# Variants of a helical minibinder against Cas5/CasD

The starting design is an 88-residue minibinder that rests its second and third helices against a proline-rich loop surface of the bacterial type I-E CRISPR-associated protein Cas5/CasD. All structures and binding effects described here are predicted by computation; none comes from an experiment.

Target sequence: MPRYLILRLDGPMQAWGTHTFEDFRPSNLYPTRSGLLGLLAACLGIERSDHAGQAALAASVEFSVRVDTAVGRLDRKQPVKKPGVKLPDFHTVMDARKVDGKANKFPVVSRREYLYDAAFTVAVGIKPDAPFTQDTLAAALRRPLYTPTLGRRACPPARPVFDGEAEAANGVEALLNASGNGALIYSESLESGQPLRLRDVPLHGNKRQFGTRLVYLHKNKEAPCS

Starting design: SRMERLLRRIRRFLEDNGQYGNAPYIVRWLRLILRFIKGLDEDDAGLTEEEKREQKELYLQLMERQARKKLSPRDAREVMRMIRKYVQ

Helix 2 supplies mostly nonpolar contacts. Its Tyr25 lies along target residues Pro157 to Pro160, Arg28 meets Pro156, and Trp29 touches Pro12 and Ala158. Further along, binder Leu32, Ile33 and Phe36 together cover target Pro12, Met13, Tyr114 and Pro156. On helix 3, Leu62 sits against target Pro12, Met13 and Tyr116, while binder Arg65, Gln66 and Lys69 make polar contacts with target Asp117.

Each variant is made from the best design so far, called the parent sequence, and compared with it. Mutations are always in the binder.

## 1. Asp44 to Ile

Computed binding goes down when Asp44 becomes Ile. The aspartate lies in a loop with no stable target contact, and the variant cannot be placed reliably on the target. A branched, nonpolar side chain may suit this loop poorly, but the contacts offer no explanation.

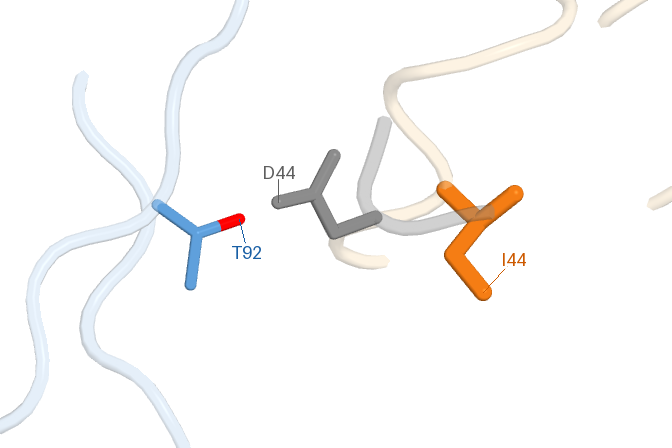
Asp44 to Ile is overlaid on the parent pose near target Thr92, with the old side chain gray, the new one orange and the target blue. Here and below, any dashes link polar atoms that lie close in one sampled model; the text goes by what most predictions agree on, which may be fewer bonds.

## 2. Gln66 to Lys

Changing Gln66 to Lys in helix 3 lowers computed binding. The glutamine touches target Pro12 and hydrogen-bonds to Asp117, whereas the variant has no well-defined pose. Although lysine could pair with an aspartate, binder Arg65 and Lys69 already do so, and another positive charge may crowd them.

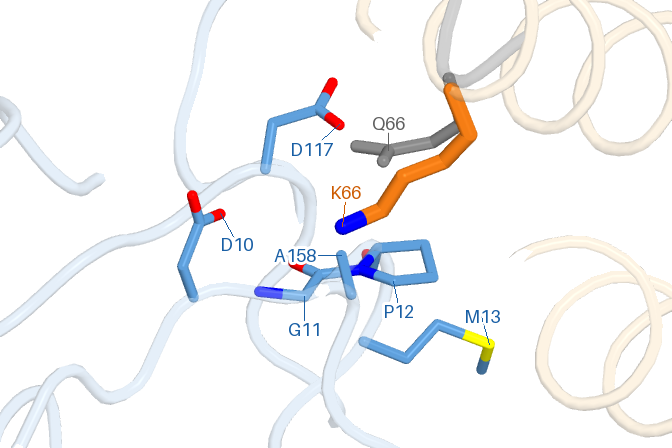
Gln66 to Lys is overlaid on the parent pose beside target Gly11, Pro12 and Asp117.

## 3. Tyr59 to Lys and Leu62 to Phe

This variant combines Tyr59 to Lys with Leu62 to Phe, and computed binding falls. In the parent's helix 3, Tyr59 grazes target Tyr116 and Leu62 nestles against Pro12, Met13 and Tyr116. The variant's placement is uncertain. The phenyl ring may be too bulky, but its effect cannot be separated from that of the new lysine.

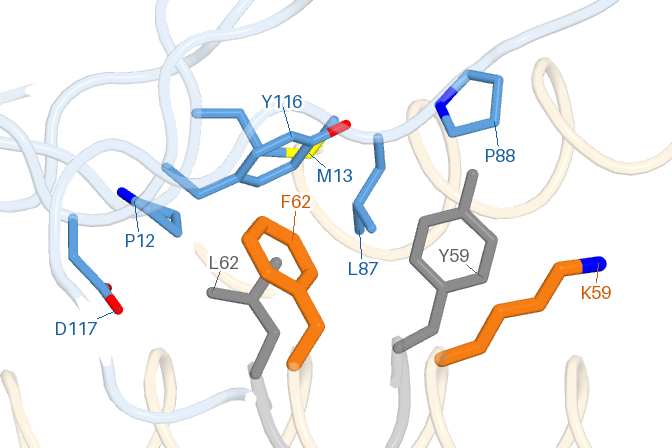
Tyr59 to Lys and Leu62 to Phe are overlaid on the parent pose near target Pro12, Met13 and Tyr116.

## 4. Gln55 to Leu

With Gln55 changed to Leu, computed binding goes down. This helix 3 glutamine has no consistent partner on the target, and the variant yields no dependable pose, so the contacts leave the decline unexplained.

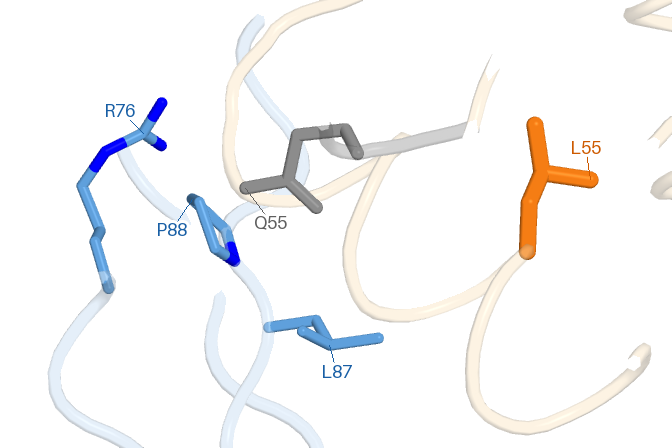
Gln55 to Leu is overlaid on the parent pose with target Arg76, Leu87 and Pro88.

## 5. Phe36 to Gly

Mutating Phe36 to Gly reduces computed binding. The ring on helix 2 lies against target Met13 and Tyr114, and without it no clear binding arrangement emerges. This parent probably relies on that nonpolar contact, and glycine may also loosen the helix.

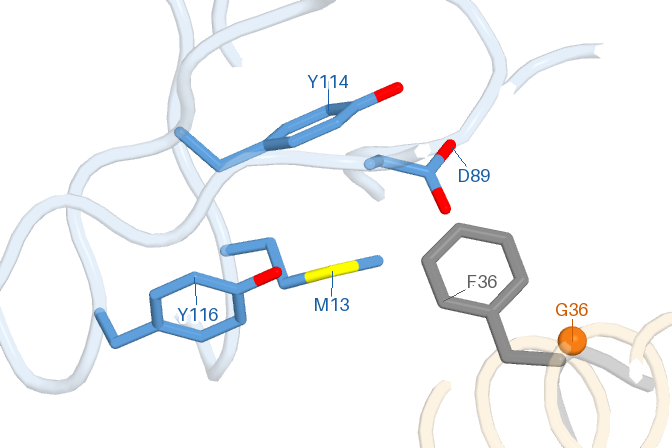
Phe36 to Gly is shown with target Met13, Asp89, Tyr114 and Tyr116.

## 6. Phe36 to Gln

Phe36 to Gln sends computed binding down. Glutamine suits a helix far better than glycine does, yet this variant also lacks a reliable pose. Together, the two results suggest that the ring's contact with target Met13 and Tyr114 matters in the starting design.

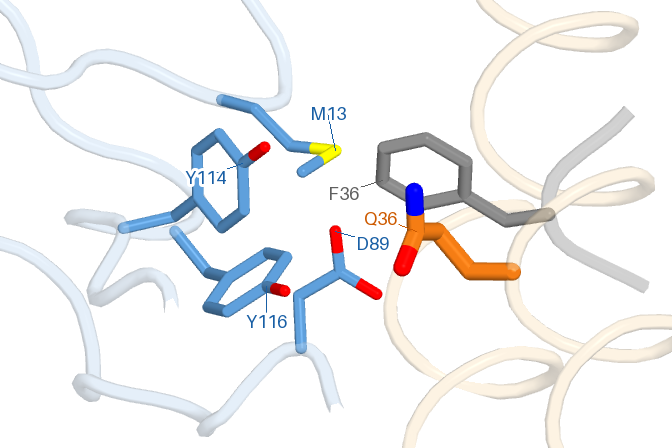
Phe36 to Gln is shown with target Met13, Asp89, Tyr114 and Tyr116.

## 7. Arg28 to Asn

When Arg28 becomes Asn, computed binding rises sharply. Both side chains reach target Pro156 from helix 2, but the binder shifts and its Leu62 loses contact with target Met13. A short, neutral residue may let the helix settle against the proline more easily than a long, charged one, although the contacts alone do not account for so large a gain. This variant becomes the parent sequence.

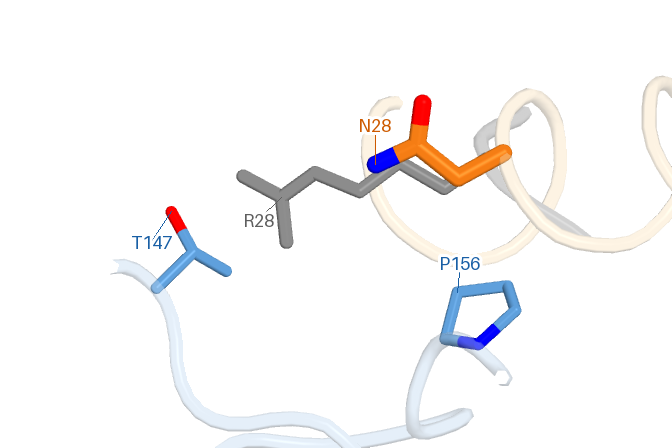
Arg28 to Asn is shown beside target Thr147 and Pro156.

## 8. Leu62 to Met and Arg65 to Met

Pairing Leu62 to Met with Arg65 to Met causes a large drop in computed binding. In the parent, Leu62 touches target Pro12 and Tyr116, and Arg65 forms a salt bridge with target Asp117. The variant has no settled position. Methionine cannot keep that charge pairing, which is a plausible cause, but the mutation at position 62 may contribute too.

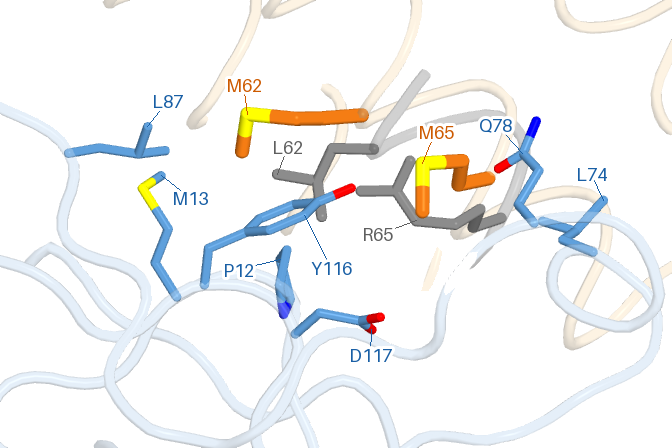
Leu62 to Met and Arg65 to Met are shown near target Pro12, Met13, Tyr116 and Asp117.

## 9. Glu51 to Gln

Computed binding goes up with Glu51 to Gln. Neither residue holds a steady contact with the target from this helix 3 position, though the pose changes. Removing a negative charge may act indirectly, since no contact at the site explains the gain. Gln51 joins Asn28 in the parent sequence.

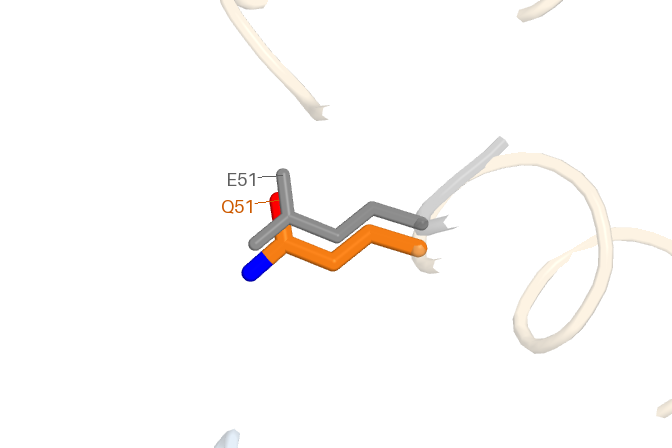
Glu51 to Gln is shown with no target residue near enough to draw.

## 10. Ala45 to Asp and Leu62 to Tyr

Ala45 to Asp and Leu62 to Tyr together bring computed binding down steeply. Ala45 is a loop residue without a stable target contact, while Leu62 in the current parent meets target Pro12, Tyr116 and, once again, Met13. No trustworthy pose is found for the variant. As in variant 3, an aromatic ring may overfill the site, but both cases include a second mutation that could be responsible.

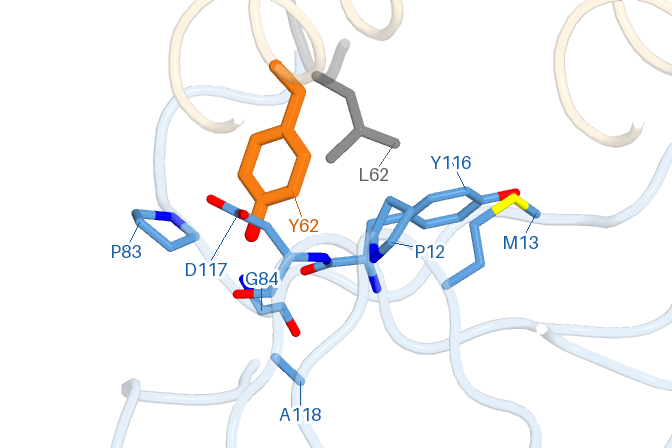
Leu62 to Tyr is overlaid on the parent pose near target Pro12, Met13, Tyr116 and Asp117.

## 11. Leu47 to Phe

Replacing Leu47 with Phe lowers computed binding. The loop leucine makes no lasting target contact, whereas the phenylalanine brushes target Val108 in a shifted pose. This marginal contact outside the main patch apparently does not repay the cost of accommodating the ring.

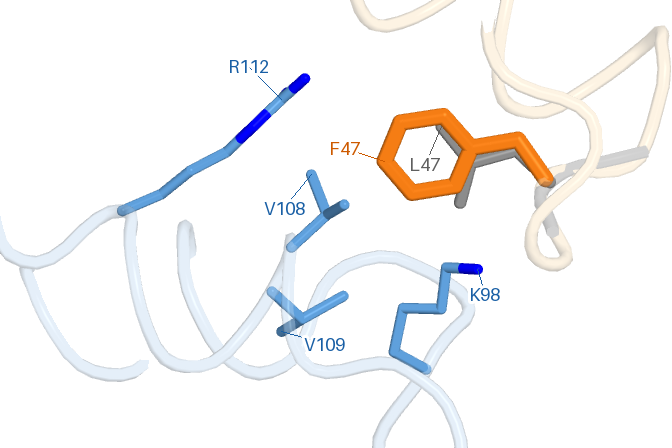
Leu47 to Phe is shown near target Lys98, Val108, Val109 and Arg112, with the parent overlaid on the new pose.

## 12. Leu32 to Phe and Lys70 to Thr

This variant combines Leu32 to Phe with Lys70 to Thr, and computed binding rises. In the current parent, Leu32 contacts only target Pro156, while the new phenylalanine spans Met13, Cys155 and Pro156. On helix 3, Lys70 skims target Ala158 and Arg159, and the threonine has no regular partner.

The binder also moves. Its Tyr59 gains contact with target Met13 and its Gln66 with Gly11, while its Tyr25 leaves Pro157 and its Gln66 loses the hydrogen bond to Asp117. Broader nonpolar coverage by the ring and removal of a positive charge near target Arg159 could each help, but neither mutation is tested alone. Both pass into the parent sequence.

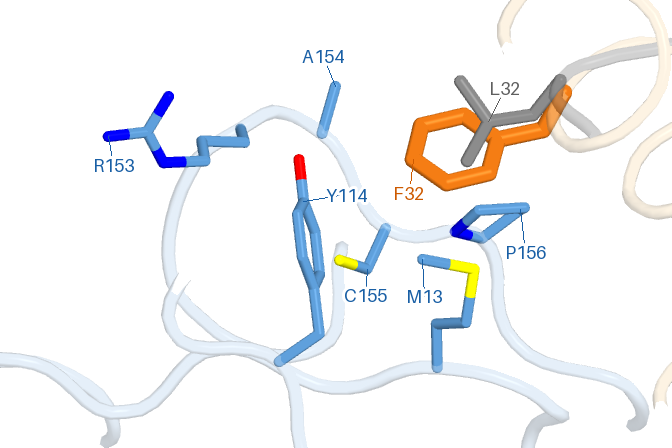
Leu32 to Phe is shown against target Met13, Cys155 and Pro156, with the parent overlaid on the new pose.

## 13. Tyr25 to Glu

Computed binding falls sharply when Tyr25 becomes Glu. The tyrosine on helix 2 lies across target Ala158, Arg159 and Pro160, and the variant cannot be positioned with confidence. Glutamate could in principle pair with the arginine, but the result suggests that this stretch favors a broad packing surface over a complementary charge.

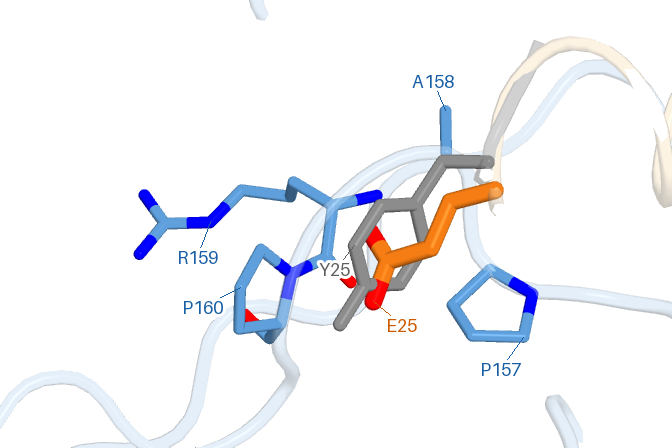
Tyr25 to Glu is overlaid on the parent pose beside target Pro157, Ala158, Arg159 and Pro160.

## 14. Phe36 to Gln

Made in the current parent, Phe36 to Gln leaves computed binding about level. The ring's packing against target Met13 and Tyr114 gives way to glancing contacts as the pose adjusts. The same mutation is harmful in variant 6, so the mutations acquired since then may make the interface less dependent on this ring. The parent keeps Phe36.

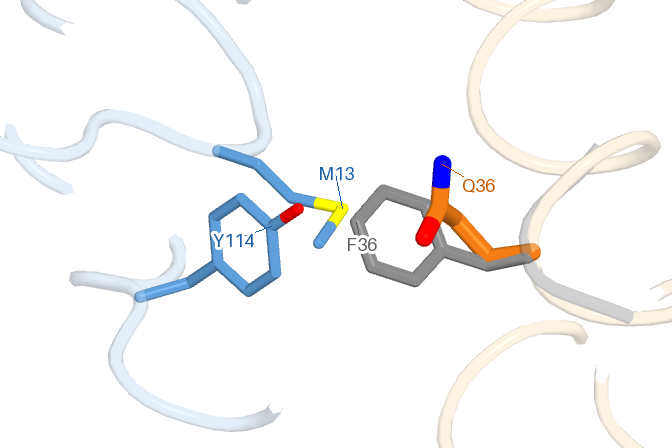
Phe36 to Gln is shown with target Met13 and Tyr114, with the parent overlaid on the new pose.

## 15. Leu62 to Val

With Leu62 changed to Val, computed binding is essentially unchanged. Valine retains target Pro12 and Tyr116 but no longer reaches Met13, and a shift in pose returns binder Tyr25 to target Pro157. A smaller aliphatic side chain seems adequate here, perhaps because the regained contact offsets the lost one. Leu62 stays in the parent sequence.

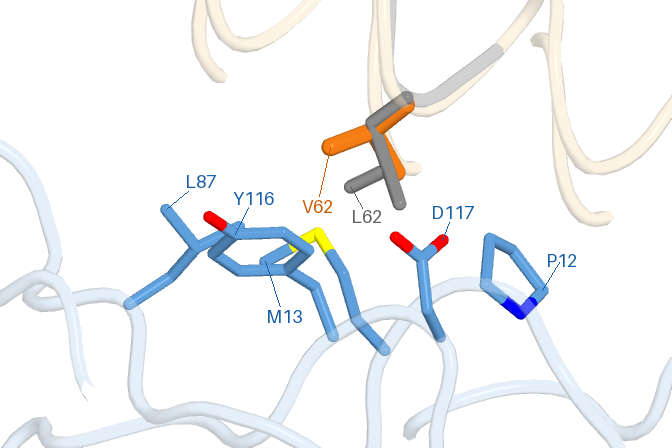
Leu62 to Val is shown near target Pro12, Met13 and Tyr116, with the parent overlaid on the new pose.

## The final design and what the target favors

Variant 12 ranks highest, with computed binding far above that of the starting design. It carries Arg28 to Asn, Leu32 to Phe, Glu51 to Gln and Lys70 to Thr.

Final design: SRMERLLRRIRRFLEDNGQYGNAPYIVNWLRFILRFIKGLDEDDAGLTEEQKREQKELYLQLMERQARKTLSPRDAREVMRMIRKYVQ

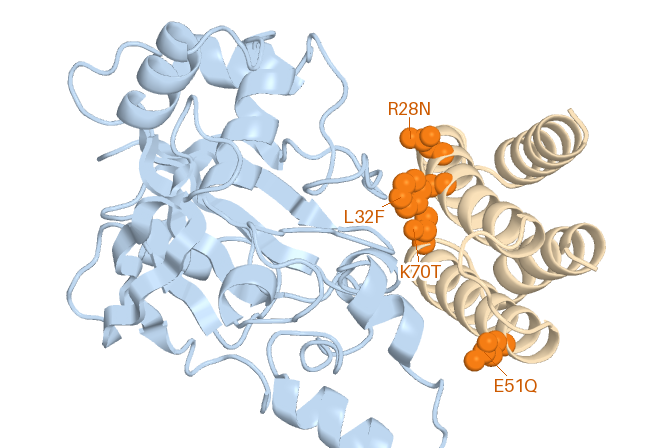
The final complex shows the target in pale blue and the binder in pale orange, with side chains that differ from the start as orange spheres.

The predictions favor an aromatic, largely nonpolar face on helix 2. Binder Tyr25 covers target Ala158 to Pro160, and binder Trp29, Phe32 and Ile33 cover the patch around target Pro12, Met13 and Pro156, although the evidence for Phe32 comes from a paired mutation. Binder Phe36 extends this face to target Tyr114 and tolerates glutamine in the final design, but not in the starting one. Neutral amides are preferred to the original charged residues at positions 28 and 51.

On helix 3, the predictions favor leucine or valine at position 62 against target Pro12 and Tyr116. Around it, binder Tyr59 meets target Met13, Gln66 lies against target Gly11 and Pro12, and Arg65 pairs with target Asp117. The computed results argue against glutamate at 25, glycine at 36, lysine at 66, and the hydrophobic replacements tried at peripheral positions 44, 47 and 55. Aromatic residues at 62 and loss of the charge at 65 also look unfavorable, with less certainty because each is tested only alongside another mutation.